# Antibody Fv design against a STAS/SEC14 domain-containing protein

The target was a STAS/SEC14 domain-containing protein from Cytophagales.

Target sequence: MEDTIVLYEDTHLKSTFFTTKKYILNYWTGSGFLTDELFKEGMTGVAKAALEHDAKGILVNTLKFDLPISPELQQWYNENIVPMHLAAGITRMAFLLTDDFYAQLSIEQTMAEQQAKAQVTQYFNDYAKAEQWLMAPDSGLL

Starting Fv, numbered sequentially along each chain: VH: EVQLVESGGGLIQPGGSLRLSCVVSGFTFNSYKLSWIRQAPGKGLEWVSVIYSSGSTLYADSVKGRFTISRDSSQNTLYLQMNSLRAEDTAVYYCARITRSSAAWGQGTLVTVSS VL: DIQMTQSPSPLSASVGDRVTITCQASQDIDILLNWYQQKPGKAPKLLIHDATSLEAGVPSRFSGSGSGTDFTFTISSLQPEDIATYYCQQLFSFPQTFGGGTKVEIK

A model of the two together, with the target as the first chain:
Amino acid sequence: MEDTIVLYEDTHLKSTFFTTKKYILNYWTGSGFLTDELFKEGMTGVAKAALEHDAKGILVNTLKFDLPISPELQQWYNENIVPMHLAAGITRMAFLLTDDFYAQLSIEQTMAEQQAKAQVTQYFNDYAKAEQWLMAPDSGLL
Amino acid sequence: EVQLVESGGGLIQPGGSLRLSCVVSGFTFNSYKLSWIRQAPGKGLEWVSVIYSSGSTLYADSVKGRFTISRDSSQNTLYLQMNSLRAEDTAVYYCARITRSSAAWGQGTLVTVSS
Amino acid sequence: DIQMTQSPSPLSASVGDRVTITCQASQDIDILLNWYQQKPGKAPKLLIHDATSLEAGVPSRFSGSGSGTDFTFTISSLQPEDIATYYCQQLFSFPQTFGGGTKVEIK
């Protein structure tokens, strides 16, 4: 019995805000042919809707995501979407990956230096752990 | 009713330190990002710092390394610790809760940095 | 950082005049722009959010328009109580910068 709001929905992406848990689930459906243009439309729609709410984080379900992210698309995302996420108050990004990708990436992330930025990204292969992390109090708050 | 009340301003010499407080009421303290915004006498508005509900922080380049935003949720109080104060930090300091569709401001507290 | 260029500053007009203030953003900010009124010794008061959305209790003579980089704030018939300084603020990214302000005076 949790309250949800659908922020955005098309063939490729369903974005749902969990109003009590204070996070957004971006679920990439794997349906249809996802293009850069459709990716941009979806990300823009979610970011604009998020500005009207008090989400603190986003959980991205990438298990069916099948669009190669070019350097140009990554730059577009960093310039157009991340600022709106931060303006909306979103400071945590959790990515749900397959077990194979998680094992490979988790080794790299353990060795990576955390930057002093407003937004922190973490990777998971378990939905419940990702959700728990998104809902956790900020450890920097004393 | 949303209220924000700043305090702690005063006269200080260059190089000194001062801590501002902002007591809030009328909303769940940790559910919103909160900002400090300042206005030098006779001048425009300048964003200073924000603390997110997560506890993450951002600072204007002009104050980075000298100012620290923090909060105590048990007292519903936002803080701005100002160190190494300079004459150009002289301003009325406002705390504010700004969302996409609303803005609530305190009435401000004056900080004067003068020899 | 996004620069907000506001004009004119200052502005003198007669009671009943149509007053127009502009803000230009150094990059596309969509509609994420606030307009504030500030009277001497007071905190800014939000009049308009999302470039065009009038706050409750704000008189209908105030309006906003624009999107992208060019924004306009209008007082359709200036009243004596409208003497104030007006600011725009972009909400697209931090630092959420303000325009330089427009002081509106009665001539």

All structures and binding outcomes were predicted by computation, and none was measured.

## 1. VH K33L

Predicted affinity fell with VH K33L, so the starting Fv remained the working design. In CDR-H1, Lys33 had hydrogen-bonded to the backbone of target Ala87. A leucine side chain cannot donate that bond, and the mutant had no reliable pose.

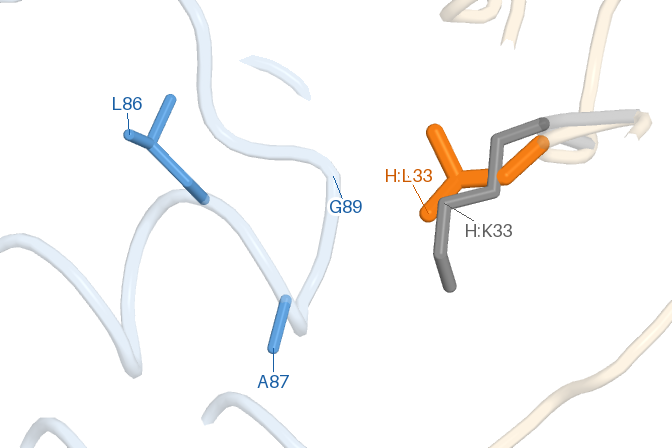
VH K33L overlaid on the earlier pose near target Leu86, Ala87 and Gly89, with the old side chain gray, the new one orange and target residues blue. Dashes in these pictures mark polar contacts in a single prediction; the description keeps to bonds found in a majority of the models.

## 2. VH R100I

VH R100I also lowered predicted affinity. The CDR-H3 arginine had hydrogen-bonded to the backbone of target Lys48, lain against Leu51 and Glu52, and formed a salt bridge with Glu52. The mutant could not be placed with confidence, probably because isoleucine lacks arginine's reach and polar tip.

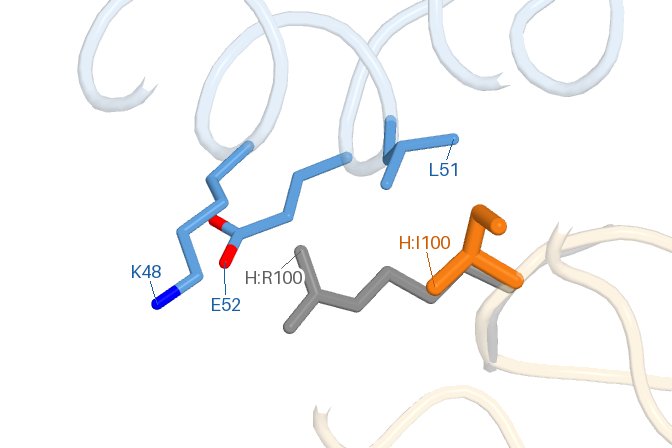
VH R100I overlaid on the earlier pose near target Lys48, Leu51 and Glu52.

## 3. VH T99R/VL I31D

With VH T99R/VL I31D, predicted affinity rose, and the mutant became the working design. Neither original residue had contacted the target consistently. VH Arg99 in CDR-H3 now hydrogen-bonded to the backbone of target Glu52, while VL Asp31 in CDR-L1 joined VL Asp30 in pairing with the positive charge of target Lys48.

Elsewhere, VH Ser101 gained hydrogen bonds to target Glu52, VH Ser56 lost its bond to target Ala118, and VH Arg100 came near the like charge of target Lys48. The new polar contacts presumably outweighed these costs, but neither change could be credited alone.

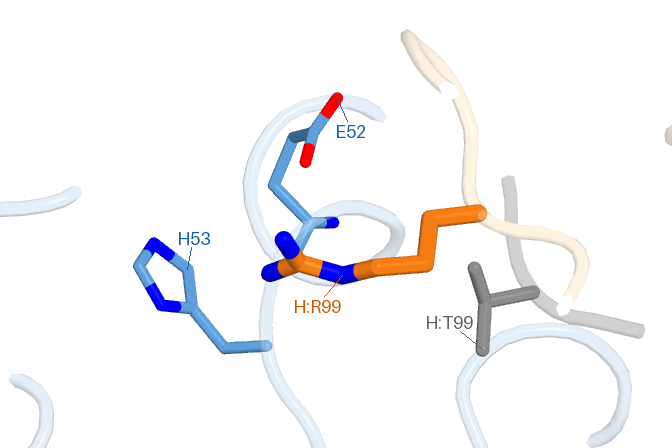
VH T99R beside target Glu52 and His53.

## 4. VH L58F/S101A

Predicted affinity fell sharply for VH L58F/S101A. Leu58 in CDR-H2 had only grazed target Lys117, whereas Ser101 in CDR-H3 had bonded to target Glu52 through both backbone and side chain. Losing the serine hydroxyl was a plausible cause, as was the added bulk of phenylalanine. No dependable pose emerged to distinguish them.

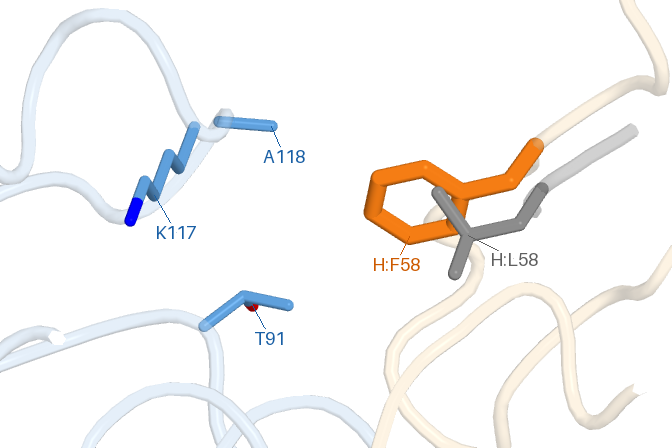
VH L58F with target Thr91, Lys117 and Ala118.

## 5. VH R99S/VL S93V

VH R99S/VL S93V caused a large fall in predicted affinity and left the binding mode uncertain. VH Arg99 had bonded to the backbone of target Glu52, and VL Ser93 in CDR-L3 had rested against target Pro83. Serine may have been too short to replace the arginine, or the branched valine may have crowded the proline.

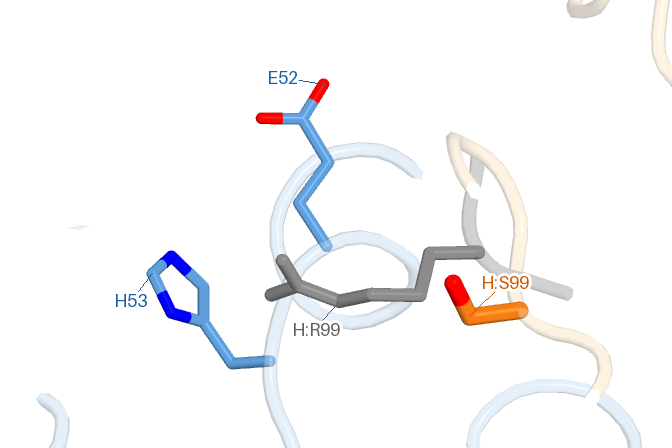
VH R99S near target Glu52 and His53.

## 6. VH S54A

After VH S54A, predicted affinity dropped steeply. Ser54 in CDR-H2 had made only marginal contact with target Lys56, Thr91 and Asp138, and the mutant lacked a trustworthy pose. Such light contacts did not explain the size of the fall.

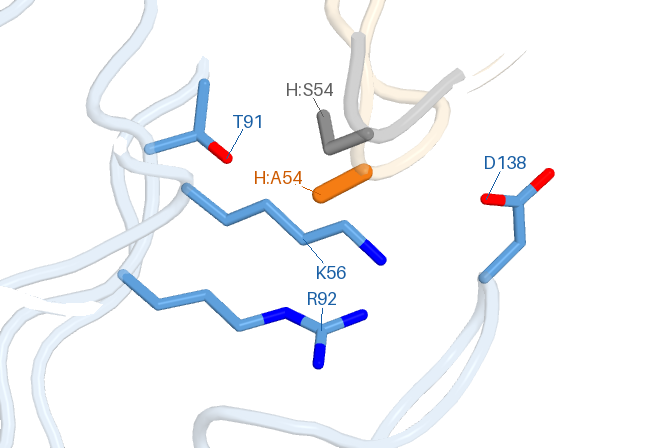
VH S54A among target Lys56, Thr91, Arg92 and Asp138.

## 7. VH R99G

The single change VH R99G greatly reduced predicted affinity, and no convincing complex was obtained. It removed the side chain that had bonded to the backbone of target Glu52. This suggested that the arginine mattered in its own right, although glycine may also have loosened CDR-H3.

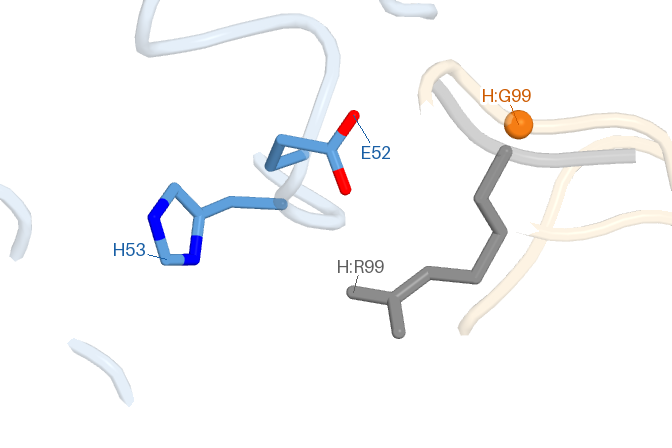
VH R99G next to target Glu52 and His53.

## 8. VH K33F/R100K

Predicted affinity fell heavily with VH K33F/R100K, whose pose was unresolved. VH Lys33 had lightly touched target Asp54 and Ala87. VH Arg100 had stretched across target Lys48, Leu51 and Glu52, bonding to the Lys48 backbone. Lysine kept the charge but may have been a poor substitute for the flat guanidinium group, though the phenylalanine could equally have been responsible.

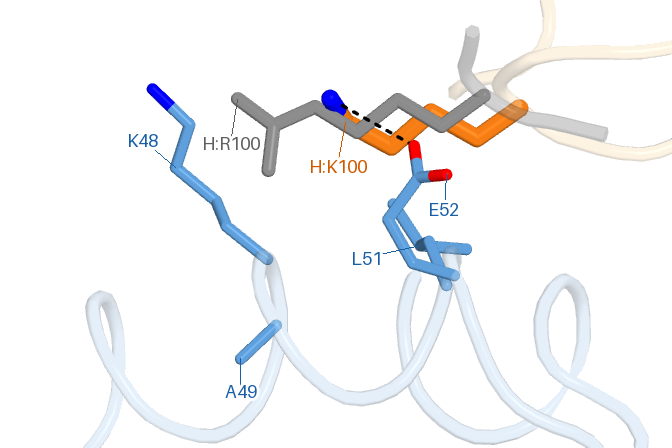
VH R100K with target Lys48, Ala49, Leu51 and Glu52.

## 9. VH Y52L

VH Y52L produced a large rise in predicted affinity and was carried into the working design. Tyr52 in CDR-H2 had covered target Leu86, Gly89 and Thr91 and hydrogen-bonded to the Leu86 backbone. Leucine retained only the Gly89 contact.

However, the backbones of VH Ser31 and Lys33 gained hydrogen bonds to target Lys22 and Asp54, respectively, and VH Leu58 settled against target Leu86. The smaller side chain apparently let neighbouring residues fit the surface better.

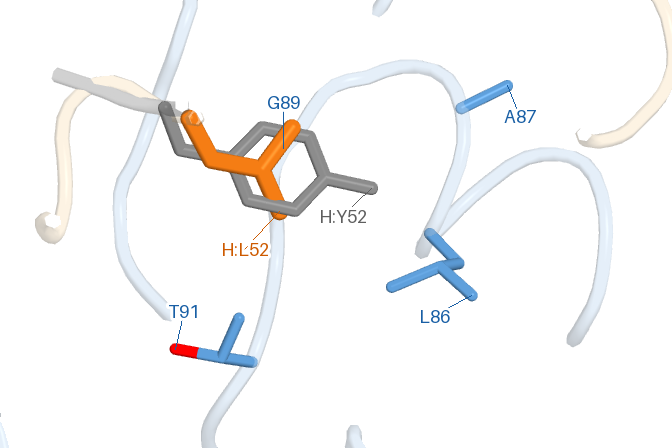
VH Y52L beside target Leu86, Ala87, Gly89 and Thr91.

## 10. VL L32Y

For VL L32Y, predicted affinity fell far below that of the working design. Leu32 in CDR-L1 had sat on a hydrophobic patch formed by target Leu51 and Met84. The mutant could not be positioned reliably, suggesting that tyrosine was too large or too polar there.

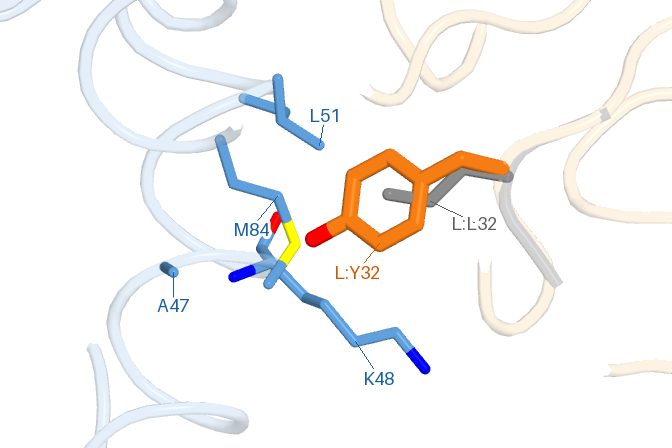
VL L32Y overlaid on the earlier pose near target Lys48, Leu51 and Met84.

## 11. VH S54Y

VH S54Y lowered predicted affinity. Serine had merely brushed target Lys56, Gly89, Thr91 and Asp138. Tyrosine leaned on target Lys56 and Arg92, hydrogen-bonded to the Leu134 backbone, and bonded to Asp138 through its own backbone.

The pose also shifted. Although VH Lys33, Leu52 and Ser53 picked up contacts, Lys33 lost its salt bridge and hydrogen bond with target Asp54, and VH Ser31 lost its bond to target Lys22. Accommodating the ring seemed to cost more than it returned.

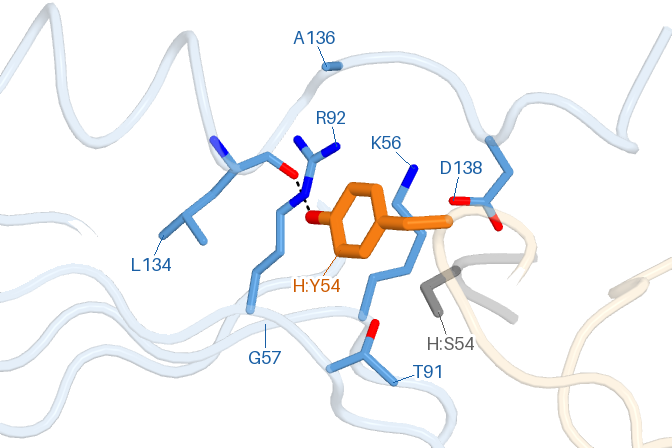
VH S54Y near target Lys56, Arg92, Leu134 and Asp138, with the earlier binder overlaid on the new pose.

## 12. VH R100Y/S101G

A steep fall in predicted affinity followed VH R100Y/S101G, with no credible pose. These CDR-H3 changes removed the arginine that had spanned target Lys48, Leu51 and Glu52, along with the hydroxyl bonded to Glu52. Either loss could have outweighed any relief of charge repulsion near target Lys48.

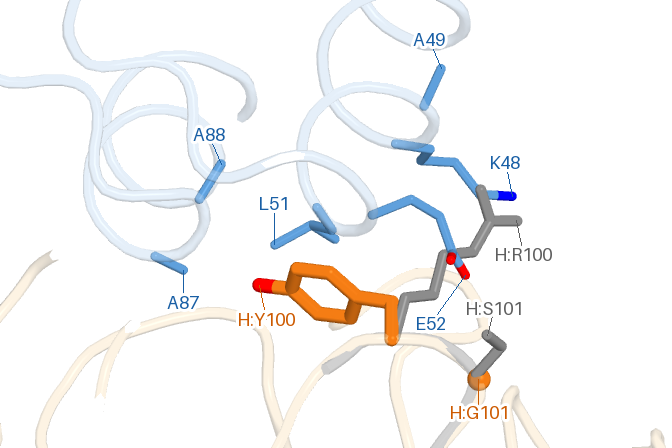
VH R100Y/S101G overlaid on the earlier pose near target Lys48, Leu51, Glu52 and Ala88.

## 13. VL F94Y

Predicted affinity fell with VL F94Y. In CDR-L3, tyrosine preserved phenylalanine's packing against target Leu86 and Ala87 and added a hydrogen bond to the Ala87 backbone, while VH Ser31 lost its bond to target Lys22. The new bond may not have repaid the cost of stripping water from the hydroxyl.

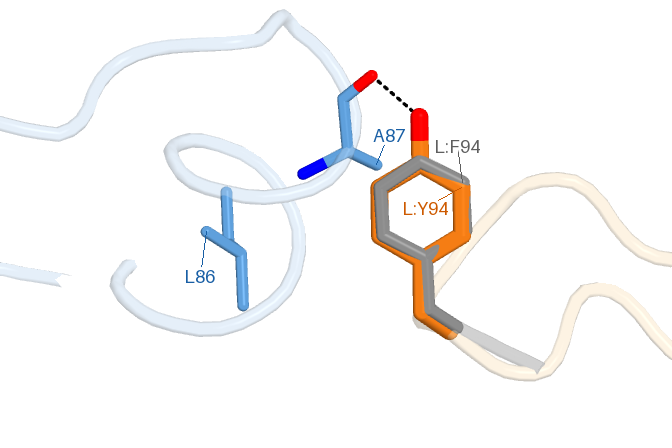
VL F94Y with target Leu86 and Ala87.

## 14. VH Y32T/S54A

VH Y32T/S54A raised predicted affinity, and both changes were kept. Thr32 in CDR-H1, like the tyrosine before it, scarcely reached target Asp54. VH Ala54 packed against target Lys56, which serine had only skimmed. VH Lys33 traded its hydrogen bond to the backbone of target Ala87 for bonds to those of His53 and Ala88, and also lay against Ala88. VH Ser31 and Ser53 lost bonds to target Lys22 and Asp54, respectively.

Because S54A alone had sharply lowered predicted affinity in mutant 6, its effect probably depended on Y32T, the intervening Y52L, or both.

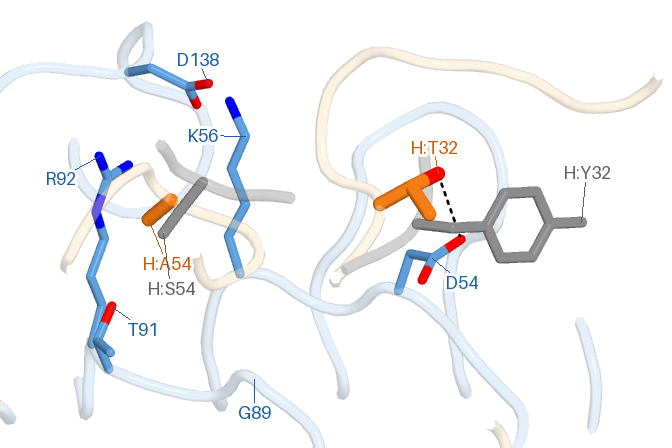
VH Y32T/S54A near target Asp54, Lys56, Thr91 and Asp138.

## Final design and target preferences

Mutant 14 was the best design overall, with predicted affinity far above that of the starting Fv and a confidently modelled interface. It carried VH Y32T/Y52L/S54A/T99R and VL I31D.

Final sequences: VH: EVQLVESGGGLIQPGGSLRLSCVVSGFTFNSTKLSWIRQAPGKGLEWVSVILSAGSTLYADSVKGRFTISRDSSQNTLYLQMNSLRAEDTAVYYCARIRRSSAAWGQGTLVTVSS VL: DIQMTQSPSPLSASVGDRVTITCQASQDIDDLLNWYQQKPGKAPKLLIHDATSLEAGVPSRFSGSGSGTDFTFTISSLQPEDIATYYCQQLFSFPQTFGGGTKVEIK

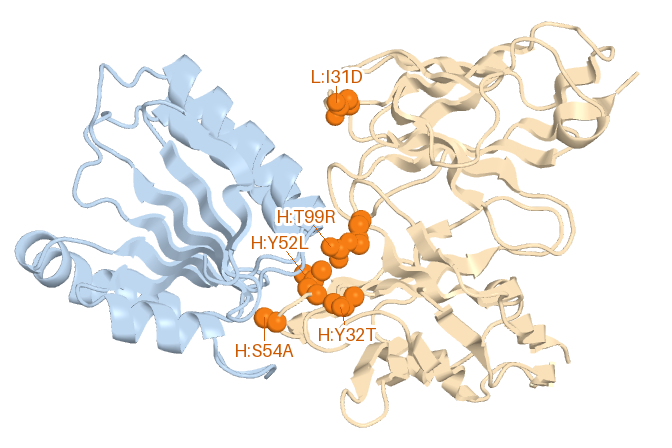
The final complex, with the target pale blue, the binder pale orange and side chains that differ from the start as orange spheres.

Around target Lys48 to Asp54, the predictions favored charged and hydrogen-bonding partners: acidic VL Asp30 and Asp31 for Lys48, the VH Ser101 hydroxyl for Glu52, and long, basic VH Lys33, Arg99 and Arg100. All three basic residues reached the target backbone, and the first two also paired with target Asp54.

Target Leu51 and the stretch from Pro83 to Gly89 were best matched by nonpolar side chains, namely VL Leu32, Phe92 and Phe94 and VH Leu52 and Leu58. A small residue suited VH position 54, with serine or alanine preferred according to its surroundings. The predictions argued against replacing the basic residues and against tyrosine at VH 52, VH 54, VL 32 or VL 94, even where it offered additional local contacts.